The target is the biofilm development regulator YmgB/AriR family protein from Serratia.

Target sequence: MNKRENIAIEISNYFSDTGITLKNEFELLGLIVAEMSQQDSPLSKKAIILKIYKRLEAEKKEELLFQYRKLLAFFL

Starting nanobody, numbered sequentially along the chain: QVQLVESGGRLVQTGGSLRLSCAASGDTDSILIMGWFRQAPGKEREFVAAIRWSTGRTYYADSVAGRFTISRDNAKNTVALQMNSLKPEDTAIYYCAAFSRLSEDYFYVYWGQGTQVTVSS

All structures, and all verdicts on whether an edit strengthens, weakens or maintains binding, are computed rather than measured.

The first variant of the nanobody is Asp29→Phe + Ile33→Val + Arg52→Ser. Asp29 in CDR1 has no stable contact with the target, while Ile33 in CDR1 and Arg52 in CDR2 both rest against target Phe26 and Phe74. The variant ranks worse, and the starting sequence remains the working design. The complex cannot be modelled reliably. Shortening both side chains plausibly leaves the two target rings less covered, although the edits are not tested separately.

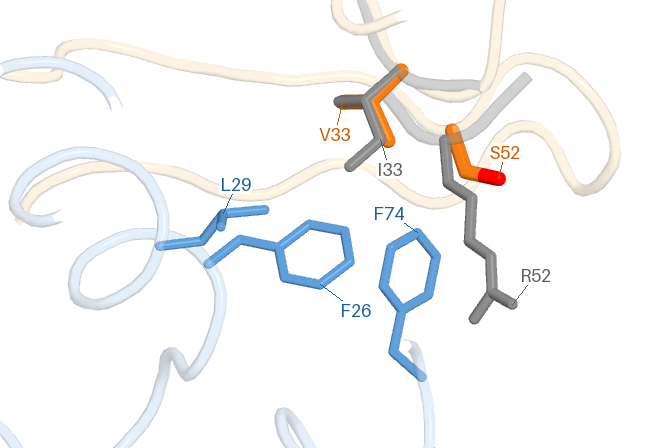
Ile33→Val + Arg52→Ser overlaid on the earlier pose, with old side chains in gray, new ones in orange and target Phe26, Leu29 and Phe74 in blue. Here and below, any dashes link polar atoms that lie close in one sampled model; the discussion ignores those that don't recur across predictions.

Arg57→Asn removes a positive charge in CDR2 that lies close to target Lys70. Predicted affinity is essentially unchanged, and the edit is not kept. Asn57 makes no lasting contact, so the repulsion it relieves probably costs little.

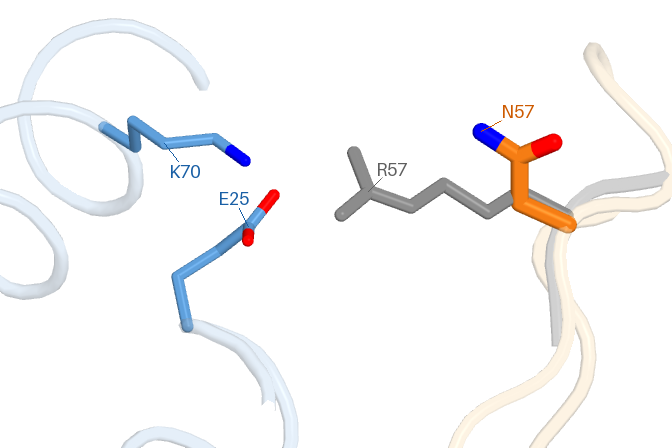
Arg57→Asn near target Glu25 and Lys70.

Tyr108→Gln replaces a CDR3 ring that hydrogen-bonds to target Asp40 and lies along Asp40, Ser41 and Pro42. Predicted affinity increases sharply, and this variant becomes the working design. Gln108 only grazes those residues, but contacts change elsewhere: binder Leu32 reaches target Phe74, binder Tyr59 meets target Glu25, and binder Phe99 exchanges target Val33 for Leu29. The bulky tyrosine may have kept the nanobody from settling against the hydrophobic surface, a constraint that a slimmer, flexible glutamine would ease.

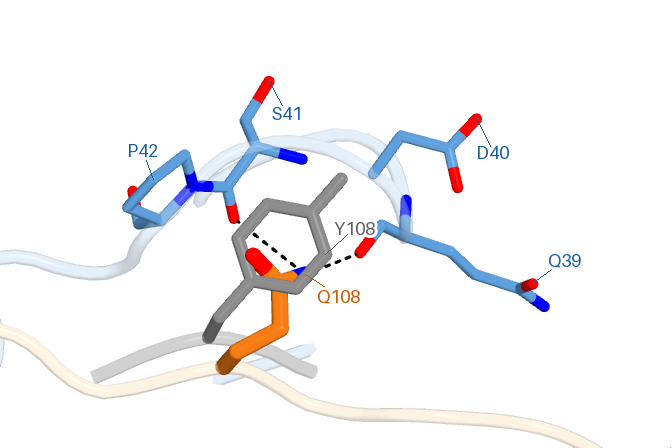
Tyr108→Gln beside target Gln39, Asp40, Ser41 and Pro42.

Leu32→Pro + Phe99→Asn alters a CDR1 residue touching target Phe74 and a CDR3 residue touching target Leu29 and Phe75. The predicted effect is strongly negative, and both edits are discarded. No dependable binding geometry emerges. A small polar amide is a poor substitute for a ring among hydrophobic neighbours, and proline restricts the backbone, so either edit could be responsible.

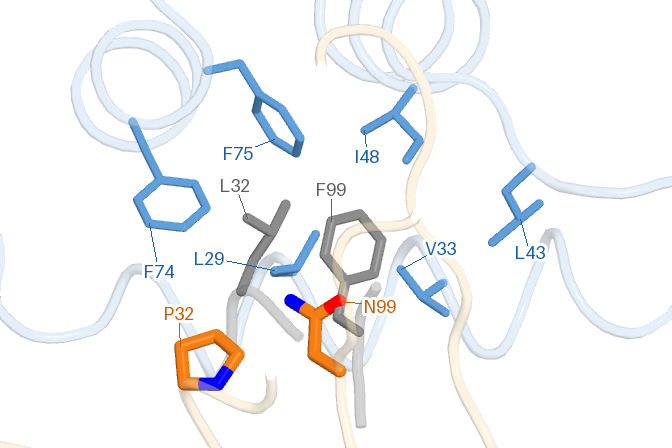
Leu32→Pro + Phe99→Asn with target Leu29, Val33, Phe74 and Phe75.

Phe107→Tyr adds a hydroxyl to a CDR3 residue that sits against target Lys45 and Phe75 and forms a backbone-to-backbone hydrogen bond with target Leu43. The edit is predicted to impair binding and is not adopted. Tyr107 keeps these interactions and also reaches target Ile48, while binder Tyr59 loses target Glu25. That loss, or the cost of placing a hydroxyl near nonpolar groups, may outweigh the added packing in this background.

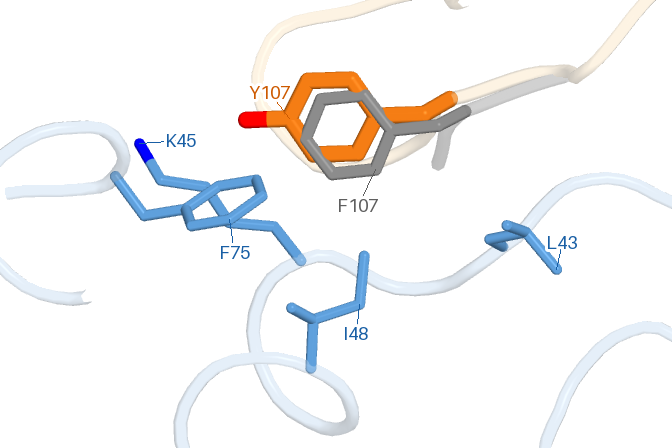
Phe107→Tyr with target Leu43, Lys45, Ile48 and Phe75, the earlier binder overlaid on the new pose.

Arg52→Ser + Arg57→Asn + Phe99→Leu spans CDR2 and CDR3. Arg52 covers target Phe26 and Phe74, Arg57 is near target Lys70, and Phe99 contacts target Leu29 and Phe75. The variant ranks far worse than the working design and is dropped. Its placement on the target is uncertain. Because Arg57→Asn alone is neutral in the starting design, reduced packing at position 52, position 99 or both is the likelier cause.

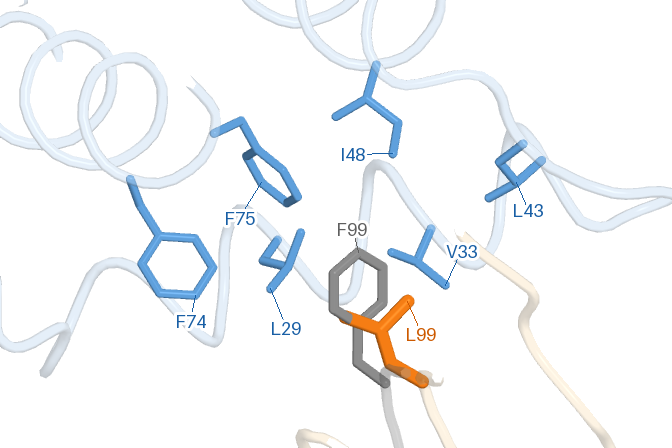
Phe99→Leu among target Leu29, Val33, Ile48, Phe74 and Phe75.

Tyr59→Arg puts a positive charge at a CDR2 position that lies against target Asn24, Glu25 and Phe26. The predicted effect is neutral, leaving the working design as it is. Arg59 preserves that packing and forms a salt bridge with Glu25, and binder Phe47 and Ala50 now touch target Phe26. The arginine also approaches target Lys70, whose like charge may offset these gains.

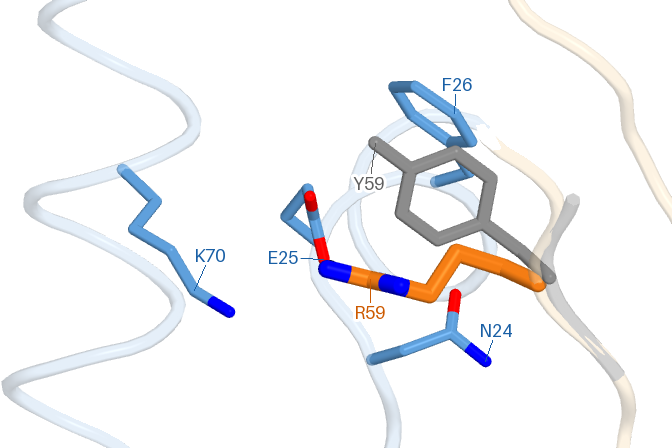
Tyr59→Arg with target Asn24, Glu25, Phe26 and Lys70.

Ile33→Leu moves the branch point of the CDR1 side chain that contacts target Phe26 and Phe74. Predicted affinity decreases steeply, and the variant is set aside. Leu33 holds Phe26 but loses Phe74, and binder Tyr59 parts from target Glu25. New contacts from binder Asp62 to target Lys23 and from binder Phe99 to target Val33 apparently do not compensate. With these neighbours, leucine seems unable to span both target rings.

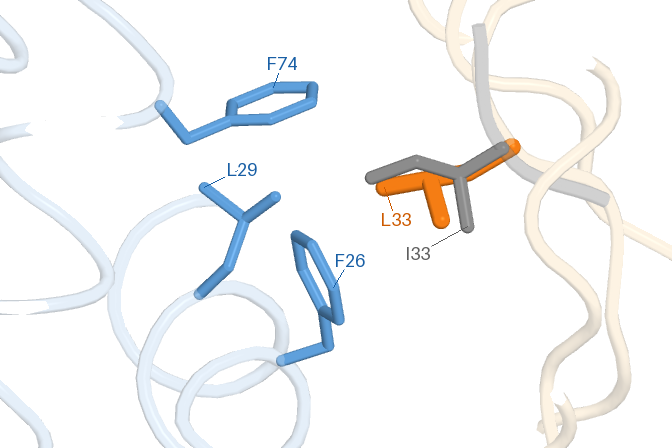
Ile33→Leu beside target Phe26, Leu29 and Phe74.

Ile33→Leu + Tyr59→Arg + Phe107→Tyr combines edits already examined singly. In the working design, Ile33 touches target Phe26 and Phe74, Tyr59 lies along target Asn24 to Phe26, and Phe107 engages target Leu43, Lys45 and Phe75. The combination is predicted to improve binding and becomes the working design, although none of its edits ranks better alone.

Leu33 now reaches both target rings, Arg59 pairs with target Glu25, and Tyr107 adds target Ile48. Binder Phe47 and Ala50 close on target Phe26, and binder Arg57 is no longer near target Lys70, though Arg59 is. Alone, the edits at 33 and 107 each cost position 59 its contact with Glu25. The salt bridge may secure that contact and favor a seating in which both fit.

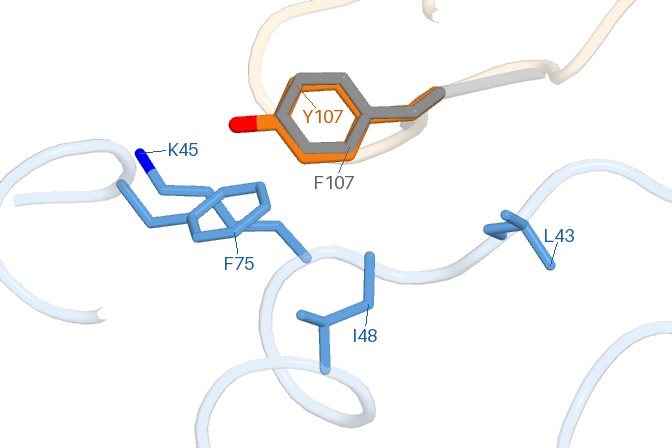
Phe107→Tyr among target Leu43, Lys45, Ile48 and Phe75.

The next variant is Leu33→Phe + Tyr107→Ile + Val109→Glu. Leu33 spans target Phe26 and Phe74, Tyr107 packs against target Lys45, Ile48 and Phe75, and Val109 in CDR3 brushes target Val33 and Leu43. These edits are expected to hurt considerably and are not retained. No convincing complex is obtained. Crowding at 33, loss of the ring at 107 and a charge beside nonpolar residues at 109 are all possible causes.

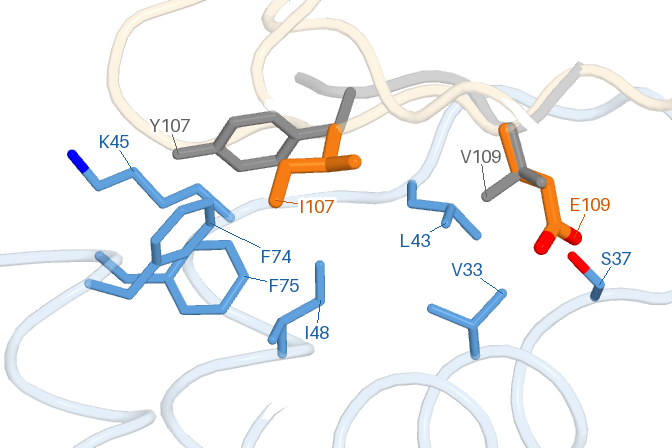
Tyr107→Ile + Val109→Glu overlaid on the earlier pose, with target Val33, Leu43, Lys45, Ile48 and Phe75.

Arg52→Tyr + Phe99→Leu changes the arginine lying over target Phe26 and Phe74 and the ring that now contacts target Leu29, Phe74 and Phe75. The pair ranks much worse and is rejected. The modelled orientation is too uncertain to assign contacts. Leucine may underfill the space at 99, and a rigid tyrosine may not follow the target surface as the long arginine chain does.

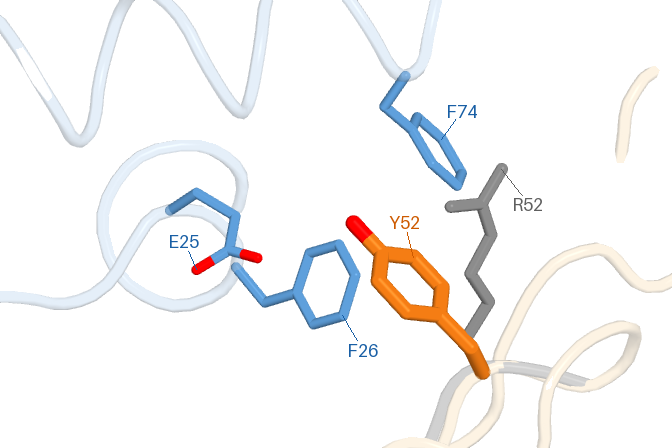
Arg52→Tyr superimposed on the earlier pose near target Glu25, Phe26 and Phe74.

Leu33→Tyr + Arg52→His places rings at both binder positions that bridge target Phe26 and Phe74. A large decrease in predicted affinity follows, so the working design stands. The variant finds no well-defined position on the target. An aromatic patch does not necessarily favor aromatic partners, and here the shape and flexibility of leucine and arginine may matter more.

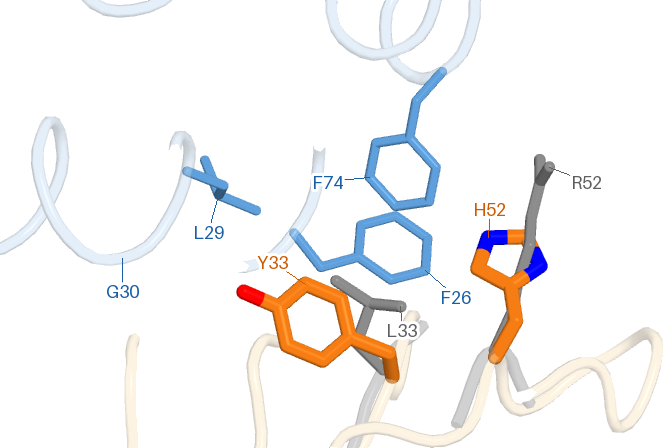
Leu33→Tyr + Arg52→His overlaid on the earlier pose, with target Phe26, Leu29, Gly30 and Phe74.

Arg101→Ser + Tyr106→Phe edits CDR3, where Arg101 is close to the like charge of target Lys45 and Tyr106 rests on target Pro42 and Ser44. The variant ranks about level with the working design and is not carried forward. Ser101 has no persistent partner, and Phe106 retains the tyrosine's contacts. This suggests that neither the hydroxyl at 106 nor the repulsion at 101 matters much, unless their effects cancel.

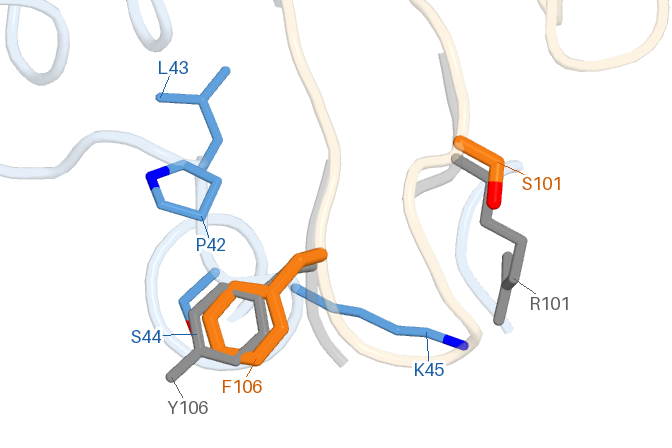
Arg101→Ser + Tyr106→Phe along target Pro42, Leu43, Ser44 and Lys45.

Ala50→Tyr + Leu102→Lys enlarges a CDR2 residue touching target Phe26 and charges a CDR3 residue touching target Pro42. The pair is predicted to impair binding severely, and neither edit is kept. Tyr50 still meets Phe26 and hydrogen-bonds to target Asn24, while Lys102 has no stable contact. The nanobody shifts, separating binder Leu33, Phe47 and Arg59 from their packing with target Phe74, Phe26 and Glu25, respectively. The large ring may act as a wedge, although the lysine could also contribute.

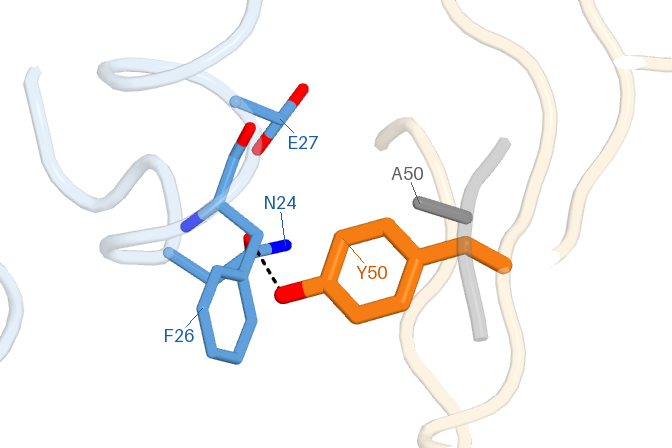
Ala50→Tyr beside target Asn24, Phe26 and Glu27.

In Ala50→Tyr + Arg52→Leu + Tyr107→Ala, the first two positions share target Phe26, Arg52 also covers target Phe74, and the Tyr107 side chain meets target Lys45, Ile48 and Phe75. The predicted effect is large and negative, and the working design is unchanged. No trustworthy arrangement is found. Added bulk beside Phe26 and lost packing at 52 and 107 could disturb separate parts of the interface at once.

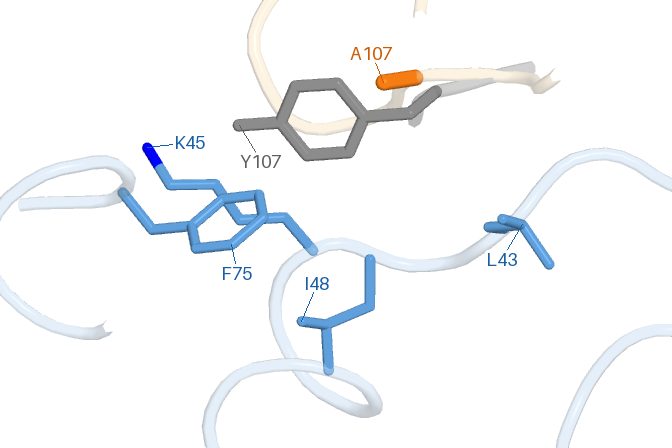
Tyr107→Ala superimposed on the earlier pose, with target Leu43, Lys45, Ile48 and Phe75.

Leu32→Met + Arg101→Lys + Tyr107→Leu involves a contact with target Phe74 at position 32, a charge near target Lys45 at 101, and the ring against target Lys45, Ile48 and Phe75 at 107. This variant ranks far worse and is discarded. Its contacts cannot be read with confidence. The first two edits are chemically conservative, which makes loss of the ring a plausible but unproven explanation.

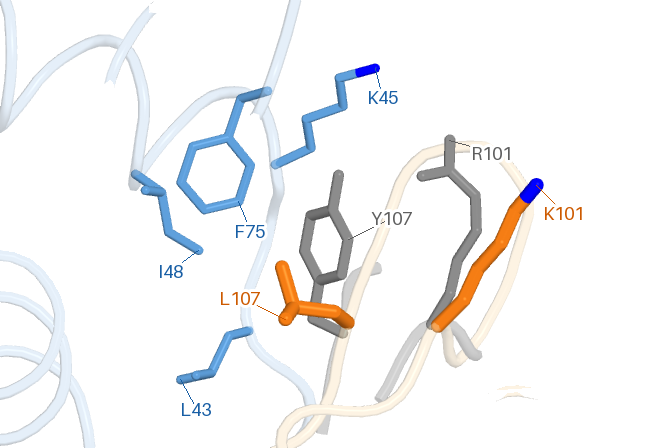
Arg101→Lys + Tyr107→Leu overlaid on the earlier pose near target Leu43, Lys45, Ile48 and Phe75.

Met34→Val + Leu102→Phe changes a CDR1 residue with no regular target contact and the CDR3 leucine on target Pro42. Predicted affinity increases, and both edits enter the working design. Neither new side chain contacts the target consistently. Binder Phe99 gains target Val33, while binder Leu32 largely withdraws from target Phe74. These contacts do not clearly explain the gain, which may arise indirectly from loop shape.

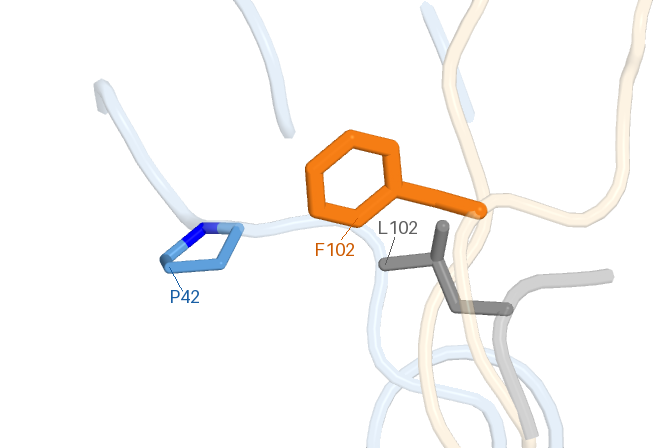
Leu102→Phe with target Pro42.

Leu32→Val + Arg52→Asn + Val109→Asn edits all three CDRs. Leu32 skims target Phe74, Arg52 lies against target Phe26 and Phe74, and Val109 lightly touches target Val33 and Leu43. The combination is expected to hurt greatly and is not adopted. Val32 now packs against Phe74 and Asn109 against Val33, but Asn52 loses Phe26 and scarcely reaches Phe74. The reduced coverage at 52 is the likeliest cause, consistent with the other variants that replace this arginine.

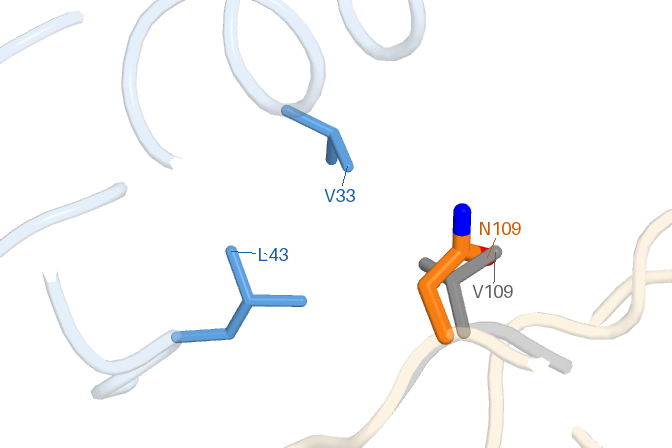
Val109→Asn beside target Val33 and Leu43.

Phe99→Asp substitutes a short acidic side chain for the CDR3 ring surrounded by target Leu29, Val33, Ile48, Phe74 and Phe75. Predicted affinity decreases drastically, and phenylalanine stays. No reliable complex is modelled. This single edit isolates position 99, where aspartate would both leave a gap and bring a charge into nonpolar surroundings.

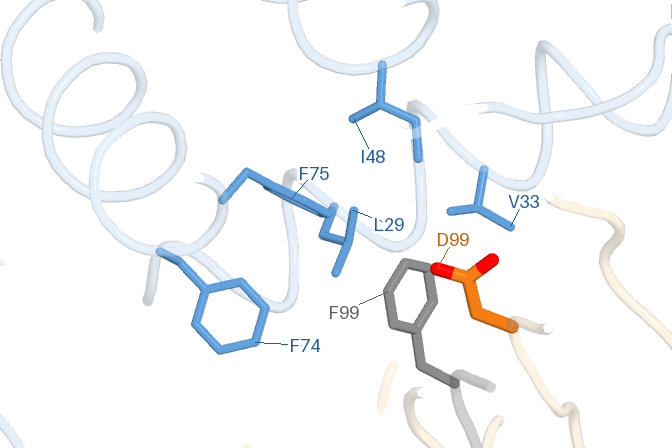
Phe99→Asp among target Leu29, Val33, Ile48, Phe74 and Phe75.

The best design overall carries Ile33→Leu + Met34→Val + Tyr59→Arg + Leu102→Phe + Phe107→Tyr + Tyr108→Gln. It ranks far better than the starting nanobody, and its interface is predicted with confidence.

Final sequence: QVQLVESGGRLVQTGGSLRLSCAASGDTDSILLVGWFRQAPGKEREFVAAIRWSTGRTRYADSVAGRFTISRDNAKNTVALQMNSLKPEDTAIYYCAAFSRFSEDYYQVYWGQGTQVTVSS

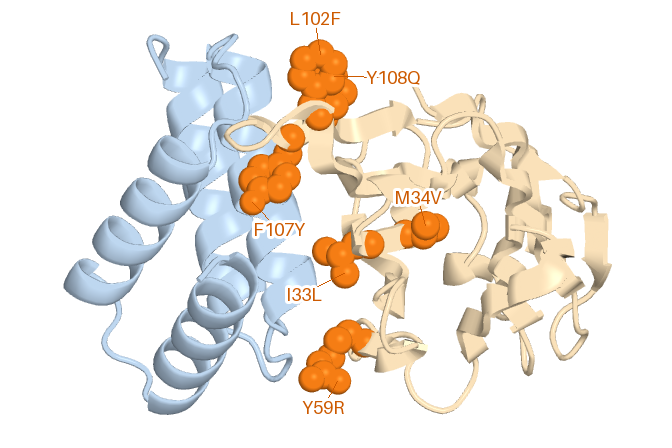
The whole final complex, with the target in pale blue, the binder in pale orange and side chains that differ from the start as orange spheres.

The predictions favor a binder that closely covers the target's hydrophobic surface around Phe26, Phe74 and Phe75. In CDR3, this means phenylalanine at 99 and an aromatic ring at 107, with the backbones of binder residues 105 and 107 hydrogen-bonded to target Lys45 and Leu43. Over target Phe26 and Phe74, they favor an aliphatic residue at binder position 33 and a long arginine at 52, with a small residue at 50, although the evidence for 50 and 52 comes only from combined edits. Binder Leu33 and Tyr107 are favored as a set with Arg59, which pairs with target Glu25. At binder position 108, glutamine is strongly preferred to tyrosine despite touching the target less.

The predictions argue against an acidic residue at binder position 99. Less directly, they also disfavor other small side chains there, rings at 33, bulk at 50, replacement of Arg52 and nonaromatic residues at 107. Removing the like charges at binder positions 57 and 101 brings no evident predicted benefit, and a new hydrogen bond is not expected to repay lost packing on the target's phenylalanines.